# Substitutions at a nanobody's interface with an excisionase-family protein

The target was an excisionase-family DNA binding domain-containing protein from *Ignavigranum ruoffiae*, or possibly one domain of it.

Target sequence: MEEETYSSKEVAELLGVTTRSIRNYLRDGRLRGQKFAGKWHFTQDDVERFIQQEYQSNQNQQRFIDQEADYFSLQFEKSFSDSTTAEQFSQVFTQKINQYLADHAKSSLSYFMQKVSDQRIQVNLMADLNEFSLIYTALNLGRGAQDEID

Starting nanobody: QVQLVESGGGLVQTGDSLRLSCAASGRSISDYSMGWFRQAPGKERELVAAIHRSKNFTYYADFAKGRFTISRDNAKNMLYLRMSSLKPEDTAVYYCAALREGGSLFYRADYAYWGQGTQVTVSS

This is the structural model for those sequences.
Amino acid sequence: MEEETYSSKEVAELLGVTTRSIRNYLRDGRLRGQKFAGKWHFTQDDVERFIQQEYQSNQNQQRFIDQEADYFSLQFEKSFSDSTTAEQFSQVFTQKINQYLADHAKSSLSYFMQKVSDQRIQVNLMADLNEFSLIYTALNLGRGAQDEID
Amino acid sequence: QVQLVESGGGLVQTGDSLRLSCAASGRSISDYSMGWFRQAPGKERELVAAIHRSKNFTYYADFAKGRFTISRDNAKNMLYLRMSSLKPEDTAVYYCAALREGGSLFYRADYAYWGQGTQVTVSS
């Protein structure tokens, strides 16, 4: 069965990057393809392999680096007195993030939360550096997000 | 600009199938690459499946491959997610979303327009 192939321009569109980025990915070995008659061709598997590789390498950061964007990455952990309080924090904090993303359609904010234990949660945030002040205020980060119950 | 409203969620049992619908208004769905996302309690909103506006390209997260199918009907201005072989871990609020111009099909942050979500609950 013949696989459909995509050009460098088509892959750049799928990834939201420039064709220069595609050339860099090829040079760096992060993206694989086949070259015929001086032109690169990519299968869907080539694109998906690239995406899976990016996720394994925590590639929200790599997206900013590839775009030469100024960005921040923030990680913190919070401890709670019991699992109910931890769950409340997760729900409220997620709601704040979702509201922020709804209110700021062009935001670059990416986040990840992980239970370290029933009473301890790790939060990871990443965004364009120019968004820091807005995110810091909207998510109440200076007060440890716990003050939102207040 | 474009308004999105999800429907078709509900309570189902392990192994069941369910079809989610996303009705668009204000703009034609054909103007947008589209995605389905889901969010379980305490977790971040994650991409389930995406469909490109002009290329015959669909993407599925690993947990969705072989079980879920994204499709669109430009004439009805609808996006769909057919879910089969449902498991308790598929329990989440499911969101329909439209990609901003120039965005990556694969990054949540590039999706600019969102529905309110529809709850899917899969019992054991």

The site centered on the target's helical residues L14, L15, V47 and I51, a hydrophobic patch bordered by Y6, Q44 and the charged E10, E13, E48 and R63. The nanobody reached it mainly through its CDR2 and CDR3 loops. Numbering is sequential along each chain rather than following an antibody scheme. All structures and effects on binding came from computation, not experiment.

## The polar borders of the site

The first design, D110→N, changed a CDR3 aspartate that formed a salt bridge with target R63. Predicted affinity was far lower, and the starting nanobody remained the running best. The variant could not be placed reliably on the target. Asparagine keeps aspartate's size but lacks its charge, which suggests that the ion pair mattered.

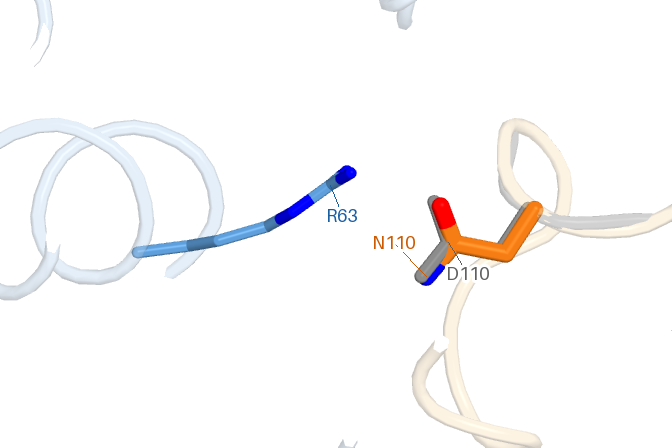
D110→N near target R63, with the old side chain gray, the new one orange and the target blue. Throughout, dashed lines are the polar contacts of just the one model drawn; the text counts only contacts that most of the models share.

In CDR2, N56→R replaced a residue whose backbone hydrogen-bonded to target Y6. The design was a better predicted binder and became the running best. Arginine kept that bond, lay against Y6, hydrogen-bonded to the backbone of target T5 and formed a salt bridge with target E10. Its reach and positive charge probably suited this acidic edge.

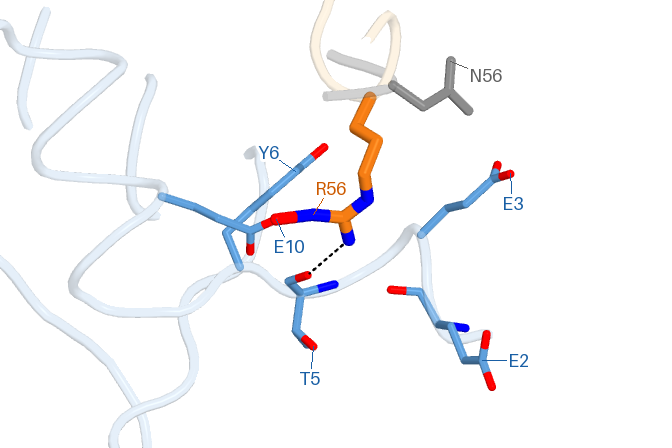
N56→R with target E2, E3, T5, Y6 and E10.

Y107→L altered a CDR3 tyrosine that rested against target R63. Predicted affinity was higher, and the substitution was carried forward. Leucine instead contacted target Y55 and Q59, where a smaller, nonpolar side chain may have fitted more comfortably.

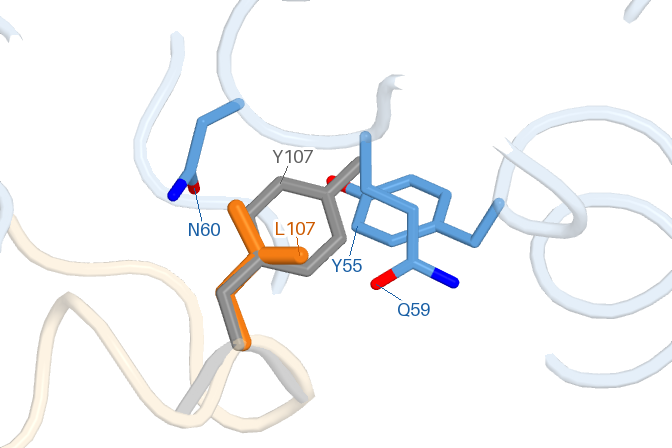
Y107→L beside target Y55, Q59 and N60.

A109→Q lengthened a CDR3 side chain that touched target S110 and Y111. Predicted affinity was essentially unchanged, so alanine stayed. Glutamine only grazed target R63 and S107, apparently finding no firm partner for its amide.

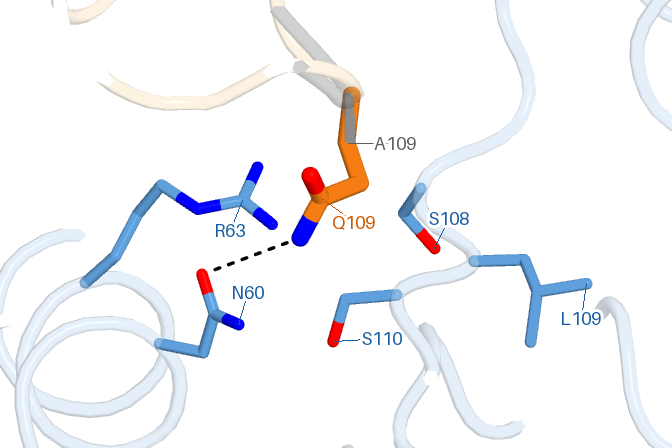
A109→Q among target N60, R63, S108, L109 and S110.

## CDR2 and the helix carrying E10 and E13

Next came K55→I. This lysine had touched target E10 in the starting design but had no consistent contact in the running best. The result was a better predicted binder, and I55 joined R56 and L107 in the running best. Isoleucine nestled against target Y6, E10, E13 and L14, plausibly burying nonpolar surface, including the glutamates' carbon stems. The gain came even though binder R56 lost its T5 bond, Y6 packing and E10 salt bridge.

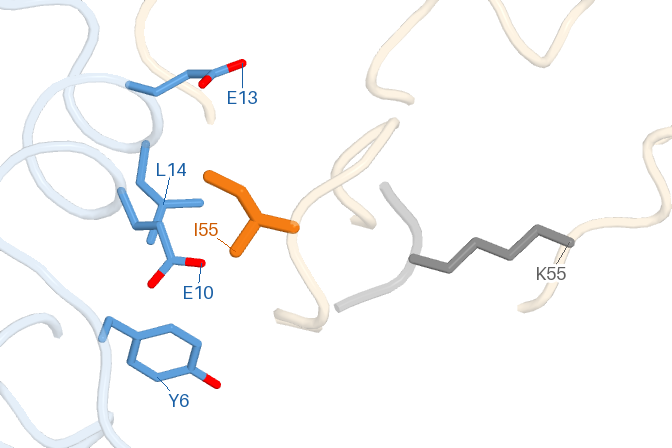
K55→I with target Y6, E10, E13 and L14.

R56→K exchanged an arginine that now made only its backbone hydrogen bond to target Y6. The two designs were comparable predicted binders, and arginine was retained. Lysine made the same bond, as might be expected of a main-chain contact.

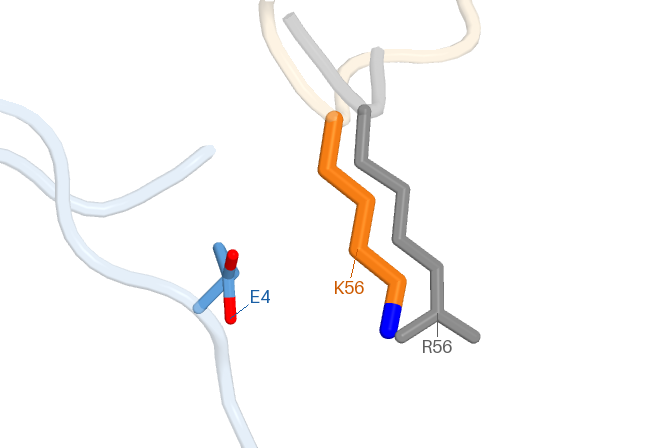
R56→K near target E4.

R53→S replaced the CDR2 arginine that paired with target E13. Predicted affinity held about level, leaving the running best as it was. Serine had no lasting contact, and the nanobody shifted on the target. The salt bridge may have been worth little, or the shift may have offset its loss.

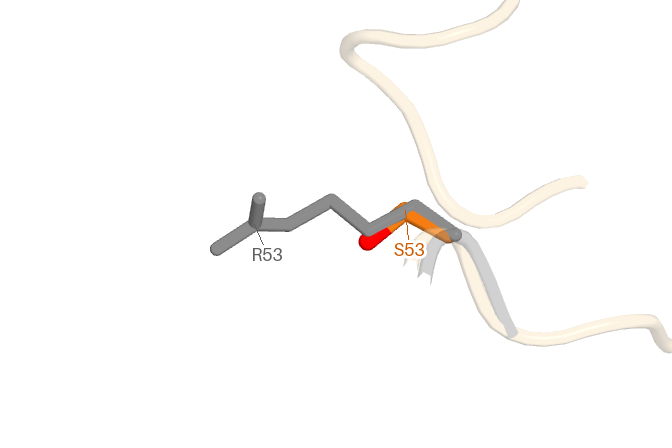
Close-up of R53→S in the binder.

## Both loops around the hydrophobic patch

In CDR3, S104→R changed a serine that sat against target L15 and hydrogen-bonded to target Y55. This was a much poorer predicted binder and was set aside. Arginine touched target L15 and G16 and formed a salt bridge with target D66, while binder D62 gained a hydrogen bond to target Q52. However, target Y55 lost both the serine's bond and its contact with binder L107. The bulky side chain probably disturbed a close fit.

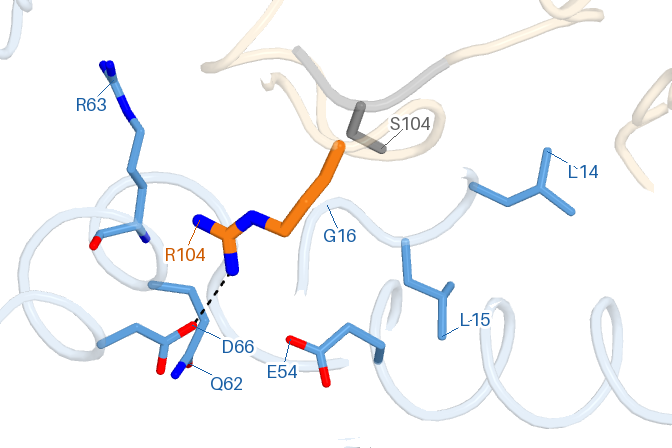
S104→R amid target L14, L15, G16, E54, Q62, R63 and D66.

T58→D put a charge on a CDR2 position whose backbone hydrogen-bonded to target Q44. It made little difference to predicted affinity and was not adopted. The bond survived a shift in the binding pose, suggesting that the side chain was secondary here.

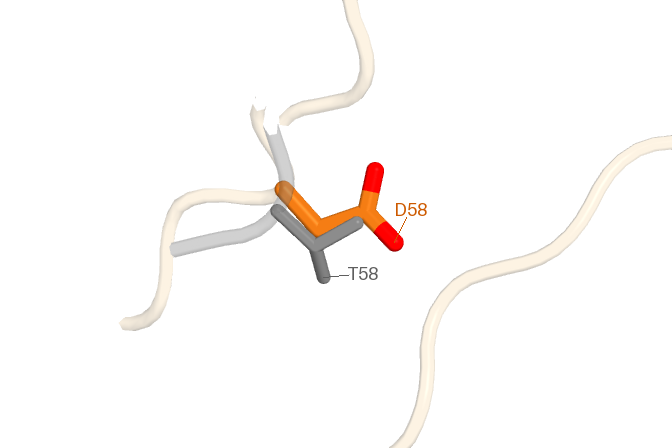
Close-up of T58→D in the binder.

I55→S shortened the side chain lying against target Y6, E10, E13 and L14. Predicted affinity was lower, so isoleucine stayed. Serine made no stable contact, although binder R56 regained its E10 salt bridge and binder L105 now touched target L14. With both lysine and serine trailing isoleucine, nonpolar packing seemed to be what this position rewarded.

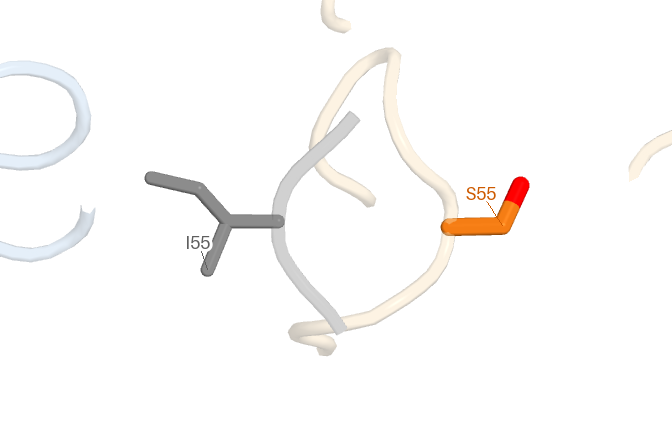
Close-up of I55→S in the binder.

L107→P replaced the leucine that leaned on target Y55. Proline gave a poorer predicted binder and was dropped. It still touched Y55, so the contacts did not explain the decline. Its ring may have constrained the loop's backbone unfavorably.

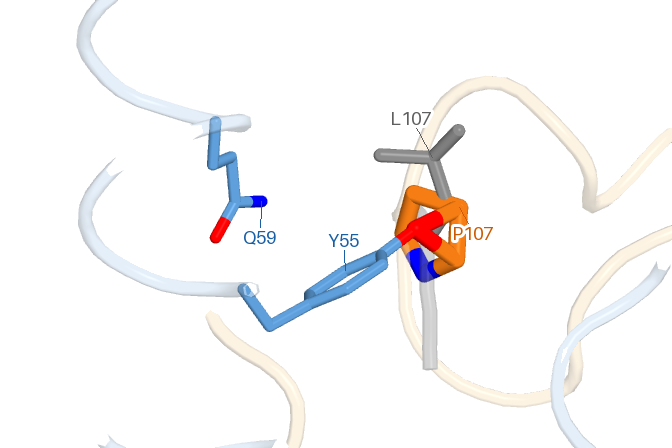
L107→P beside target Y55 and Q59.

A109→R placed a long, charged side chain where alanine touched target S110. Predicted affinity was about the same, and the running best stood. Arginine reached target D66 to form a salt bridge, and the pose moved. The cost of desolvating the charges may have cancelled any benefit.

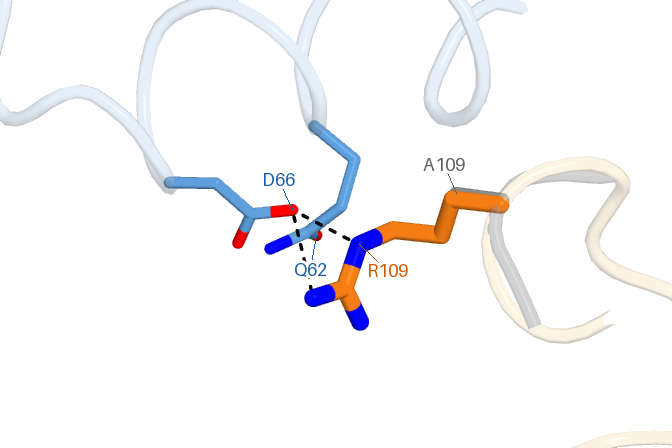
A109→R with target Q62 and D66.

F106→L changed the CDR3 phenylalanine that contacted target L14, L15, V47 and I51. Predicted affinity was much lower, and phenylalanine was kept. Leucine reached only I51. Although also hydrophobic, it was probably too small to span the patch as the aromatic ring had.

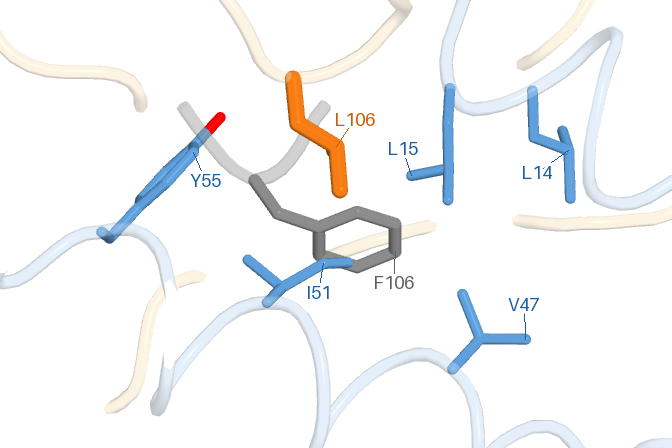
F106→L with target L14, L15, V47, I51 and Y55.

## The flanks of CDR3 and CDR2

A109→G removed the methyl group from the residue touching target S110. The design was neither a better nor a poorer predicted binder, so alanine remained. Glycine's backbone hydrogen-bonded to target S110 and to the backbone of target Y111. Since glutamine, arginine and glycine all matched alanine, this position apparently could trade contacts with little net effect.

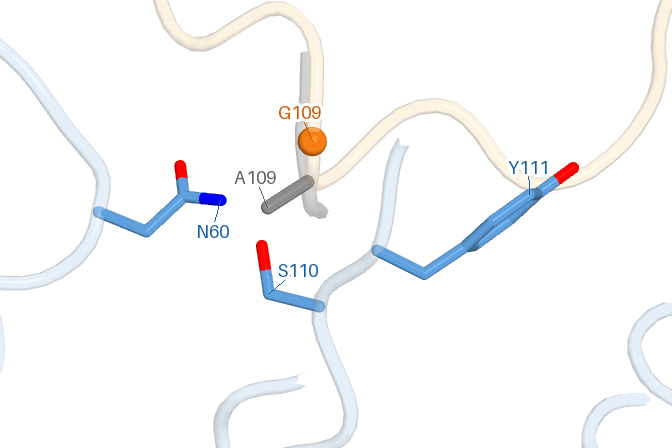
A109→G near target N60, S110 and Y111.

Y113→N altered a CDR3 tyrosine with no persistent contact on the target. Predicted affinity hardly moved, and the substitution was not kept. Asparagine found no partner either, consistent with a position outside the working interface.

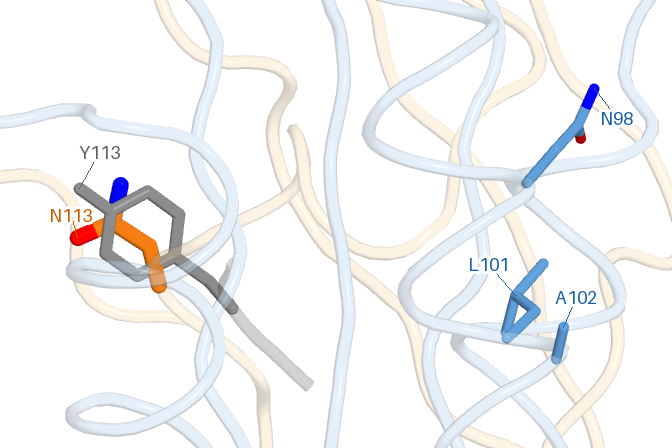
Y113→N with target N98, L101 and A102.

T58→P replaced the threonine whose backbone bonded to target Q44. The result was a similar predicted binder, and threonine stayed. Proline preserved the bond despite having no backbone NH, which suggests that the carbonyl made this contact.

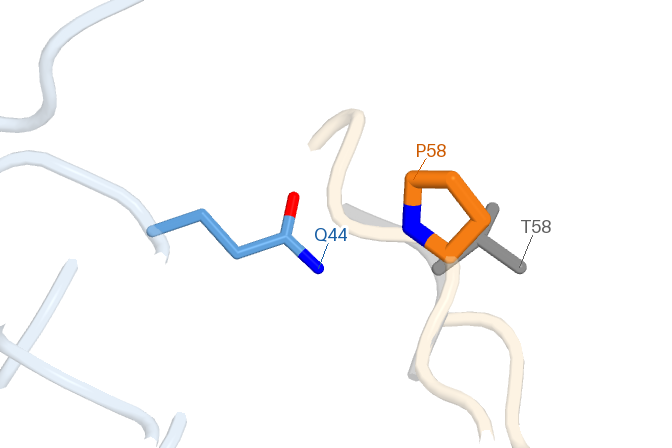
T58→P beside target Q44.

## What this target wants from a binder

The best design overall was K55→I/N56→R/Y107→L, a far better predicted binder than the starting nanobody, with a confidently modelled interface.

Final nanobody: QVQLVESGGGLVQTGDSLRLSCAASGRSISDYSMGWFRQAPGKERELVAAIHRSIRFTYYADFAKGRFTISRDNAKNMLYLRMSSLKPEDTAVYYCAALREGGSLFLRADYAYWGQGTQVTVSS

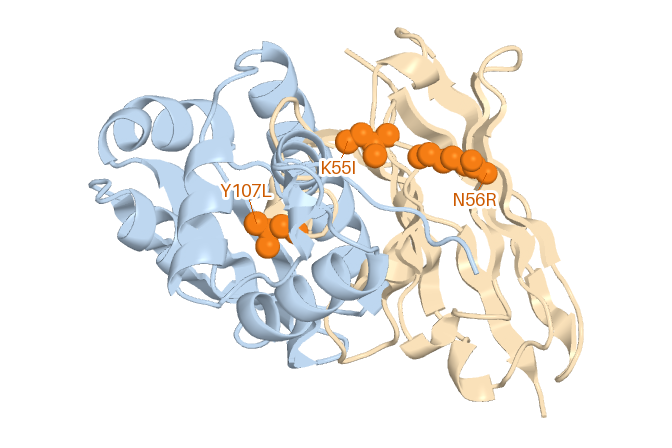
The final complex, with the target pale blue, the binder pale orange and the side chains that differ from the start as orange spheres.

The predictions favored a large aromatic side chain at binder position 106, spanning target L14, L15, V47 and I51, and a negative charge at 110, facing target R63. They also favored a small polar residue at 104 and aliphatic packing on either side of the patch: isoleucine at 55 against target Y6 and L14, and leucine at 107 against target Y55. Arginine was preferred to asparagine at 56, though lysine served equally once I55 was present.

Binder positions 53, 58, 109 and 113 tolerated the substitutions tried, and new salt bridges to target D66 brought no net predicted gain. The predictions argued against neutralizing D110, shrinking F106, placing a bulky cation at 104, making 55 polar or putting proline at 107.